# Designing a minibinder against ribosomal protein bL25

The target is bL25, a protein of the large ribosomal subunit of *Tolumonas auensis*.

Target sequence: MSFTFQTEVRADLGKGASRRLRRAEQVPAILYGAGQEAVSLVLDHNKVITAQQEAAFYSEVLTLVVDGKEVKVKVAAVQRHPVKPKVVHLDFIRA

Starting binder, 67 residues: DPLERIENMSFDELRDYLYQLAPRMVRRNPGMTEEVAELHFRDTLNYFDGDAVELRAWMRVFIREIF

Predicted structure:
């Protein structure tokens, strides 16, 4: 089983942009590693919620589509809301 | 005790303290830099935007993970 997530690179990292992400059911993420600069991304929250129910999400190499290119990654961290069933932030490390 | 420290902090104090924890997050996440940890914290702080109650609750979980 493999996971592929569409992403958008985000340039606006301010409070207003974060509020719009929450309203649009999107979750912020950081892609890092392999000596390359960190990339701030946005993923669809509903797809993340569904995928994170699978043990394979945490153990397998995943694919992110970044600017139309496939990038192999692993989940480094998932930050969840302490009360609500929401993902607050994701960290992906290049595989 | 970091858990006791955050119980009386304002949102701004929590924000400042969270950034001080970047080296610990780096220690726990191979390949991460402090720059990445700070970007992560900025996104988290923007998520909770002025809500000290929710940020503190999140930070209790986070602190238990990194200490």

The site combines target strands, carrying I30, Y32, Q79, H89 and D91, with a basic loop and helix stretch containing R10, K15, R19 and R22. All structures and binding effects below are predicted by computation, and none is measured experimentally. Each round mutates the working design, the best binder so far.

## Round 1: N29Y

With N29Y, predicted affinity increases slightly. In this binder loop, asparagine only grazes the target, whereas tyrosine rests against target A76 and A77, probably covering these small nonpolar residues better. The backbone of binder P30 also gains a hydrogen bond to target Y32. The mutation is kept.

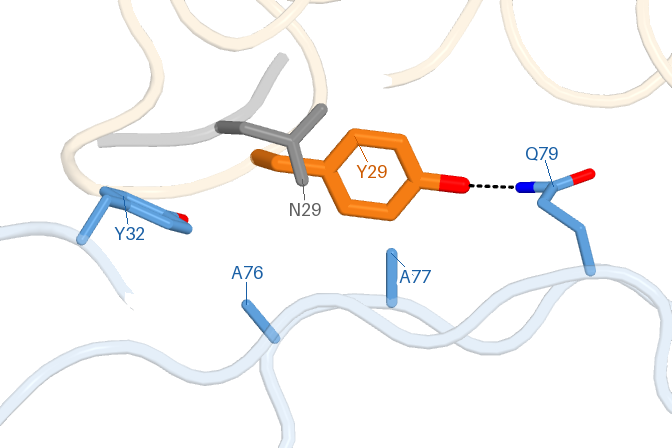
N29Y beside target Y32, A76 and A77, with the old side chain gray, the new one orange and target residues blue. Each close-up shows one of several predicted models, with close polar atoms joined by dashes; only those that persist from model to model count as bonds in the text.

## Round 2: R42Q and V53E

R42Q with V53E scores about level with the working design. Position 42, in binder helix 3, largely lets go of target L13, while position 53, in helix 4, has no stable target contact either way. Neither mutation is kept.

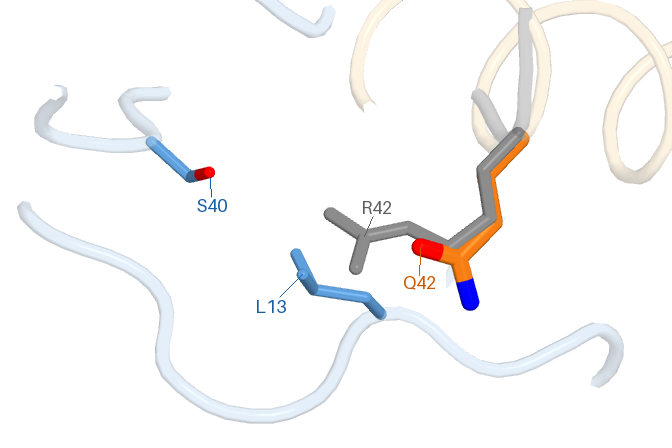
R42Q near target L13 and S40.

## Round 3: D43Q, D49W and A57F

The combination of D43Q, D49W and A57F is computed to be unfavorable. Replacing the aspartates removes salt bridges to target R10 and K15, while phenylalanine meets target P82 as alanine does. Lost charge pairing is a plausible cause, although no mutation is isolated. The set is dropped.

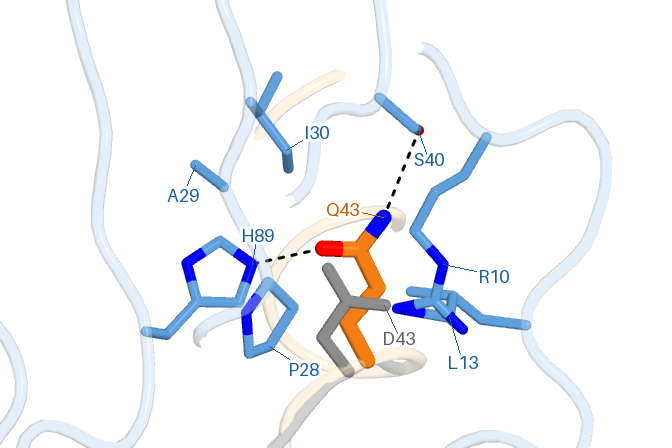
D43Q among target R10, L13, I30, S40 and H89.

## Round 4: H40T, F62N and E65R

With H40T, F62N and E65R, the modelled interaction gets stronger. Threonine in helix 3 preserves the hydrogen bonds to target H89 and D91, and binder V36 and L39 now reach target I30. Positions 62 and 65 hardly engage the target. A smaller residue 40 may let the helix settle better, but this round cannot separate the effects. All three are carried forward.

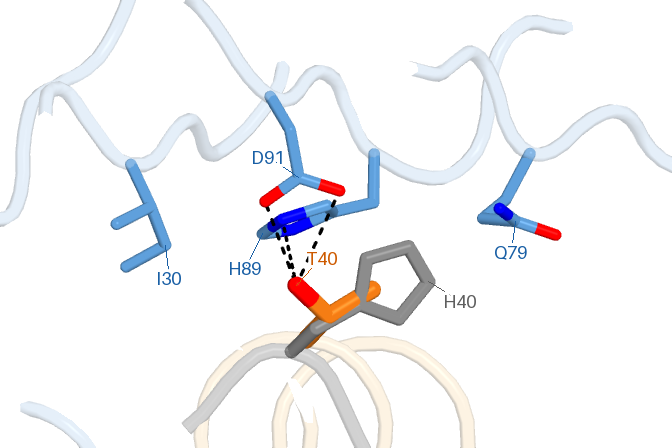
H40T with target I30, Q79, H89 and D91.

## Round 5: Y29N and T40H

The reversions Y29N and T40H score far below the working design. Residue 29 loses its hold on target A76 and A77, and binder V36 and L39 leave target I30. Since position 29 alone has only a slight effect in round 1, histidine probably accounts for much of the loss. Binder Y29 and T40 stay.

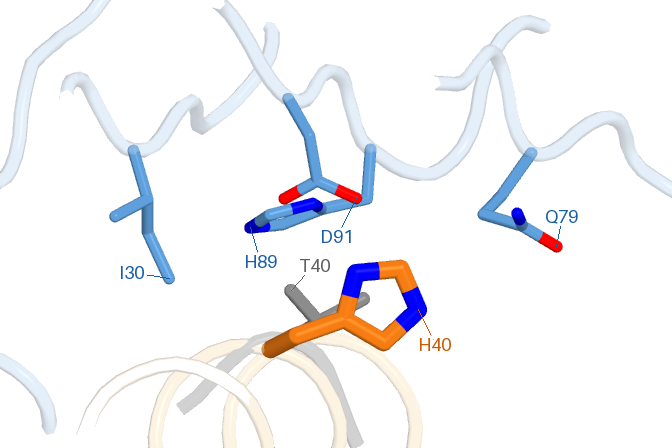
T40H facing target I30, Q79, H89 and D91.

## Round 6: P30L, R42Y and F67S

Predicted affinity is essentially unchanged by P30L, R42Y and F67S. The loop leucine adds contact with target I93, tyrosine hydrogen-bonds to the backbone of target L13 and K15, and the binder's last residue stays off the interface. The added contacts bring no net gain, and the set is dropped.

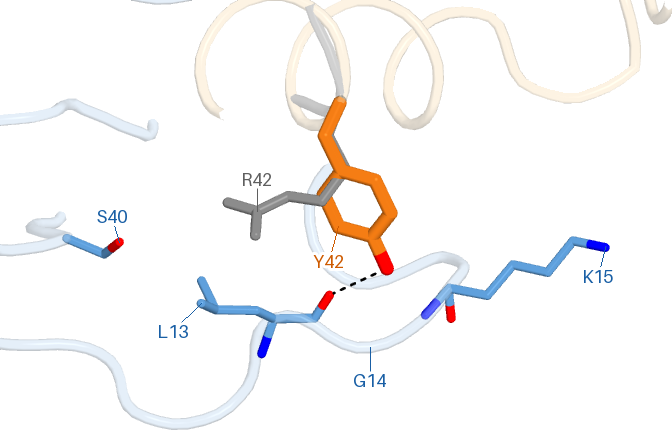
R42Y alongside target L13, G14 and K15.

## Round 7: R42Q and W58N

R42Q and W58N leave the modelled interaction about as strong as before. Glutamine removes a positive charge near target R10 and bonds to the backbone of target L13. In helix 4, asparagine trades tryptophan's packing against target Q79 for a hydrogen bond. Gains and losses may cancel, and neither mutation is adopted.

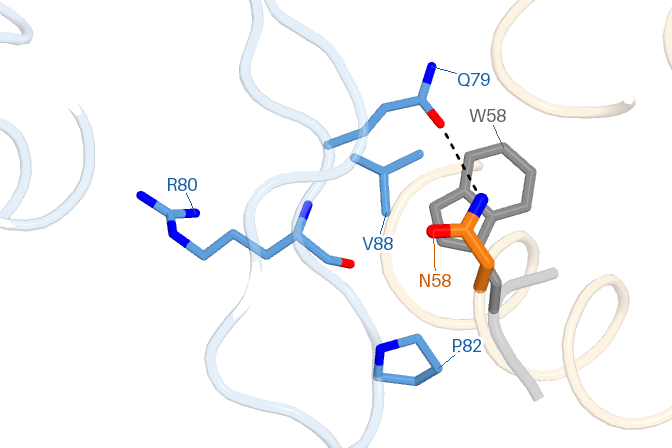
W58N near target Q79 and P82.

## Round 8: T40V and R42Q

The pair T40V and R42Q is computed to be favorable. Valine resembles threonine in shape but lacks the hydroxyl, so it gives up the hydrogen bonds to target H89 and D91. It still lies against both and adds nonpolar contact with target I30. Glutamine again removes the charge near target R10. Earlier sets containing R42Q are neutral, which points toward valine without proving its role. Both are kept.

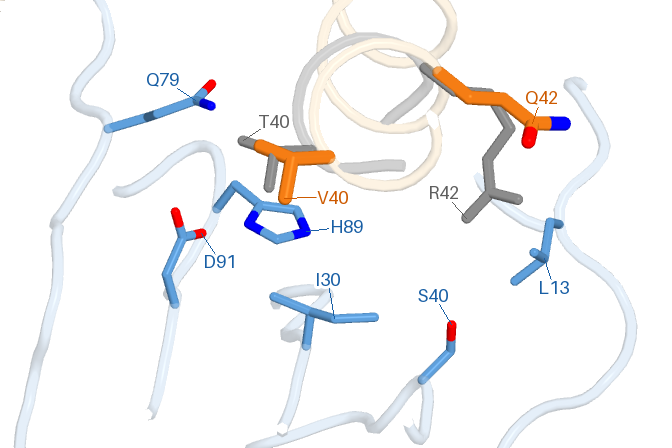
T40V and R42Q with target L13, I30, H89 and D91.

## Round 9: M32I and D43N

M32I with D43N scores roughly even with the working design. Isoleucine maintains the loop's contact with target Y32. Asparagine turns the salt bridge to target R10 into a hydrogen bond and still meets target P28 and H89, suggesting that shape and hydrogen bonding may matter more here than charge. Neither is retained.

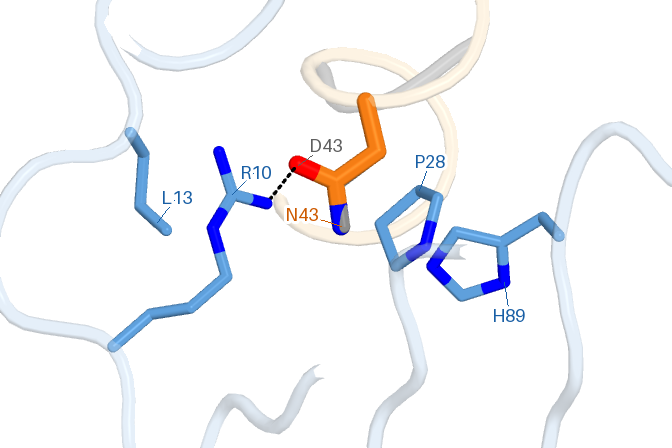
D43N beside target R10, P28 and H89.

## Round 10: D43Y, N46Y and Y47E

Predicted affinity decreases sharply with D43Y, N46Y and Y47E. The original helix 3 residues engage target R10, L13, R22, V88 and H89, among others. The mutant cannot be placed reliably on the target, so its contacts offer no explanation, though two bulky rings might crowd these polar sites. The set is discarded.

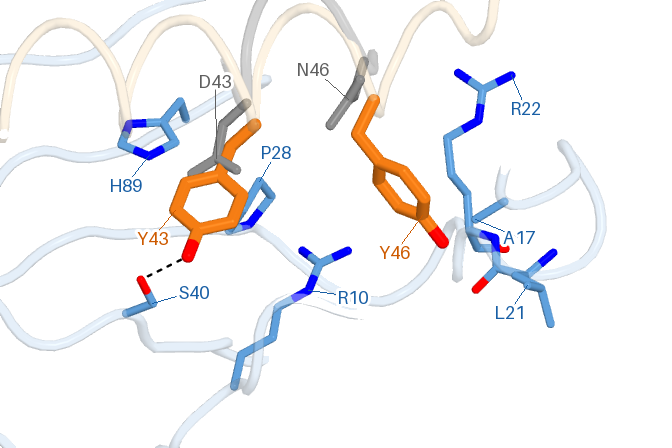
N46Y and D43Y with target R10, R22, P28 and H89.

## Round 11: L39S, N46D and D49Q

With L39S, N46D and D49Q, the modelled interaction gets much weaker. Serine loses leucine's contact with target I30, residue 46 moves from target L13 and K15 to R19, and glutamine forfeits the salt bridges to target K15 and R19. The changed partners suggest that helix 3 shifts across the site. None is kept.

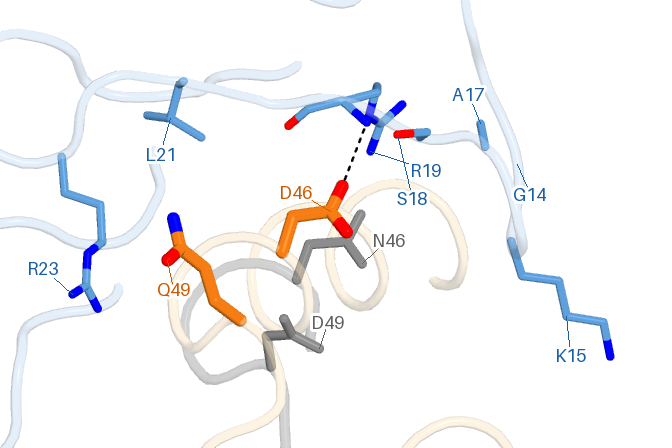
N46D and D49Q near target K15, R19, L21 and R23.

## Round 12: V36I, Q42M and N46K

Together, V36I, Q42M and N46K score far below the working design. All three touch more of the target, with isoleucine reaching I30 and A38, methionine L13, and lysine G14 and S18, so the contacts do not readily explain the loss. Repulsion between the new lysine and target K15 is one possibility. The set is rejected.

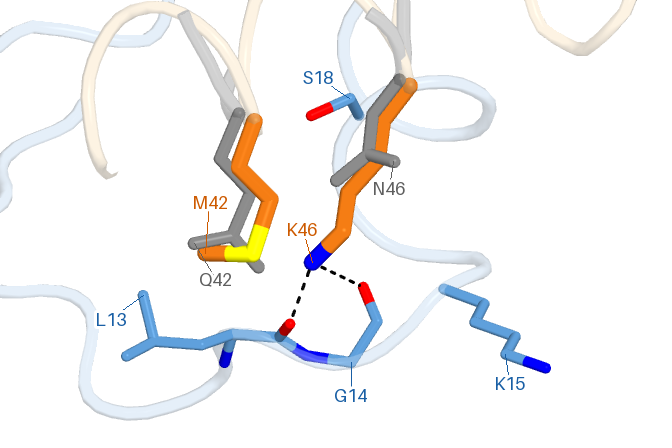
N46K and Q42M beside target L13, G14, K15 and S18.

## Round 13: V40H

V40H alone is computed to be strongly unfavorable. Histidine restores hydrogen bonds to target H89 and D91 but loses target I30, while binder T44 parts from target Q79 and binder F48 from target P82. Threonine makes the same hydrogen bonds, so the ring's bulk is the likelier problem. Valine stays.

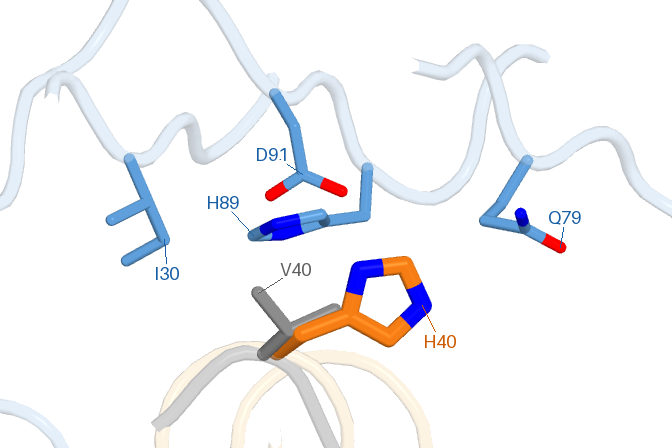
V40H among target I30, Q79, H89 and D91.

## Round 14: E38R, Q42R and T44V

Predicted affinity holds about steady with E38R, Q42R and T44V. Along helix 3, residue 38 has no lasting target contact, residue 42 regains target L13, and valine still touches target Q79 without threonine's hydrogen bond. That bond appears dispensable. The working design stands.

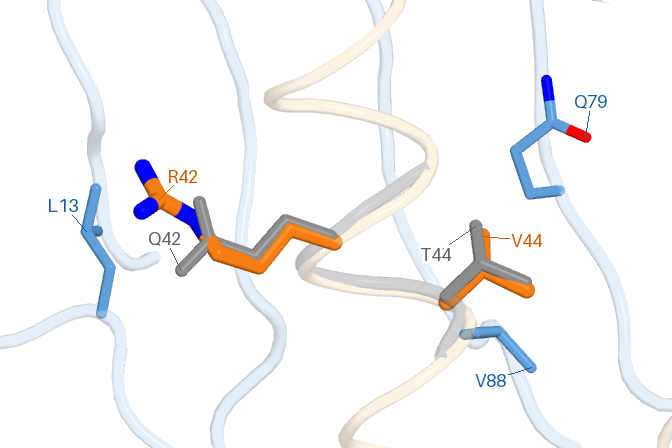
T44V and Q42R with target L13, Q79 and V88.

## Round 15: Y47W

Y47W makes the modelled interaction weaker. Tryptophan still meets target R22, H81 and V88 and adds K86, but the backbone hydrogen bond to target R22 disappears. Binder V40, T44 and F48 each lose packing, so the larger ring may unsettle helix 3. Tyrosine is retained.

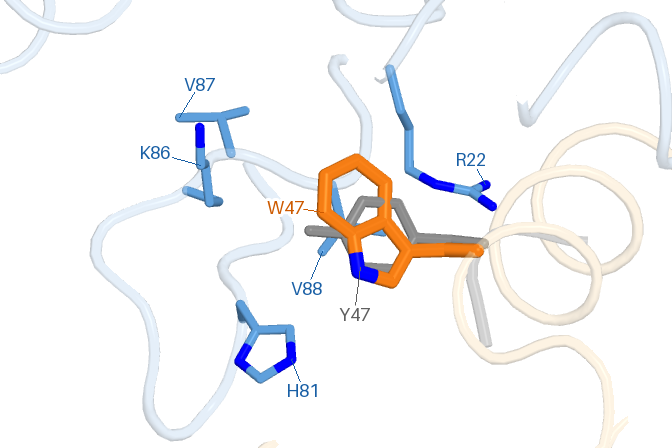
Y47W against target R22, H81, K86 and V88.

## Round 16: E35K, E54A and N62F

Predicted affinity increases with E35K, E54A and N62F. Residue 35 makes no persistent target contact, alanine gives up a hydrogen bond to target H81, and phenylalanine only brushes target Q79. Binder R65 gains a hydrogen bond to that glutamine as binder T44 loses one. These contacts do not clearly explain the gain. All three are carried forward.

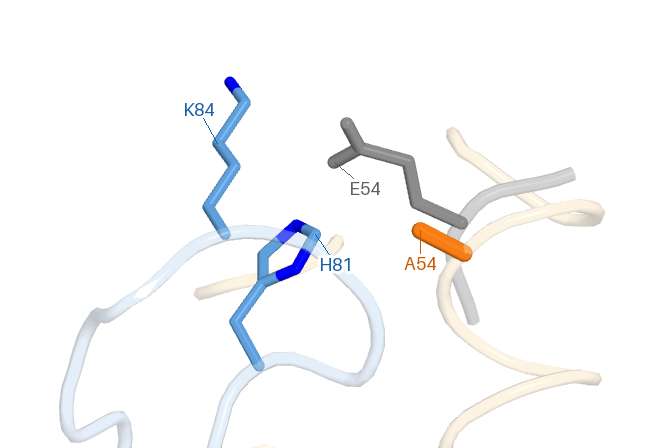
E54A near target H81 and K84.

## Round 17: Y29H and V40H

Y29H with V40H scores far below the working design. The loop histidine only skims target A77, where tyrosine sits firmly. Histidine 40 again bonds to target H89 and D91, while binder V36 loses target I30. Round 13 suggests that V40H could explain much of the drop. Both are rejected.

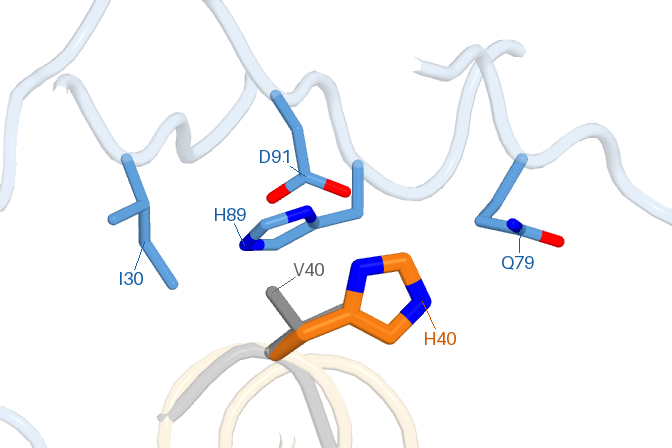
V40H beside target I30, Q79, H89 and D91.

## The final design

The best design comes from round 16 and scores far above the start, with a confidently predicted interface. It carries N29Y, E35K, H40V, R42Q, E54A and E65R.

Final sequence: DPLERIENMSFDELRDYLYQLAPRMVRRYPGMTEKVAELVFQDTLNYFDGDAVALRAWMRVFIRRIF

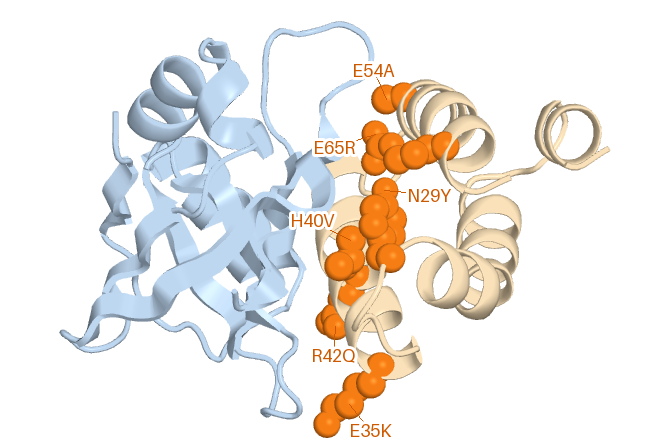
The final complex, with the target pale blue, the binder pale orange and side chains that differ from the start as orange spheres.

## What this target wants from a binder

The predictions favor an interface carried by binder helix 3, with a compact, branched residue at position 40 against target H89 and D91. Valine does best among those tried. Nearby, nonpolar binder V36 and L39 cover target I30, and tyrosine at position 29 adds a slight benefit beside target A77.

Toward the target's basic stretch, the favored binders have aspartate or asparagine at 43, asparagine at 46 and aspartate at 49, although this evidence comes from combined mutations. Aromatic binder Y47 and F48 cover target H81 and V88, while position 42 tolerates several side chains.

The predictions argue most directly against histidine at 40 and tryptophan at 47, and more tentatively against charged or bulky residues at 46. An extra contact or hydrogen bond appears to be a poor trade when it disturbs the packing of the rest of the helix.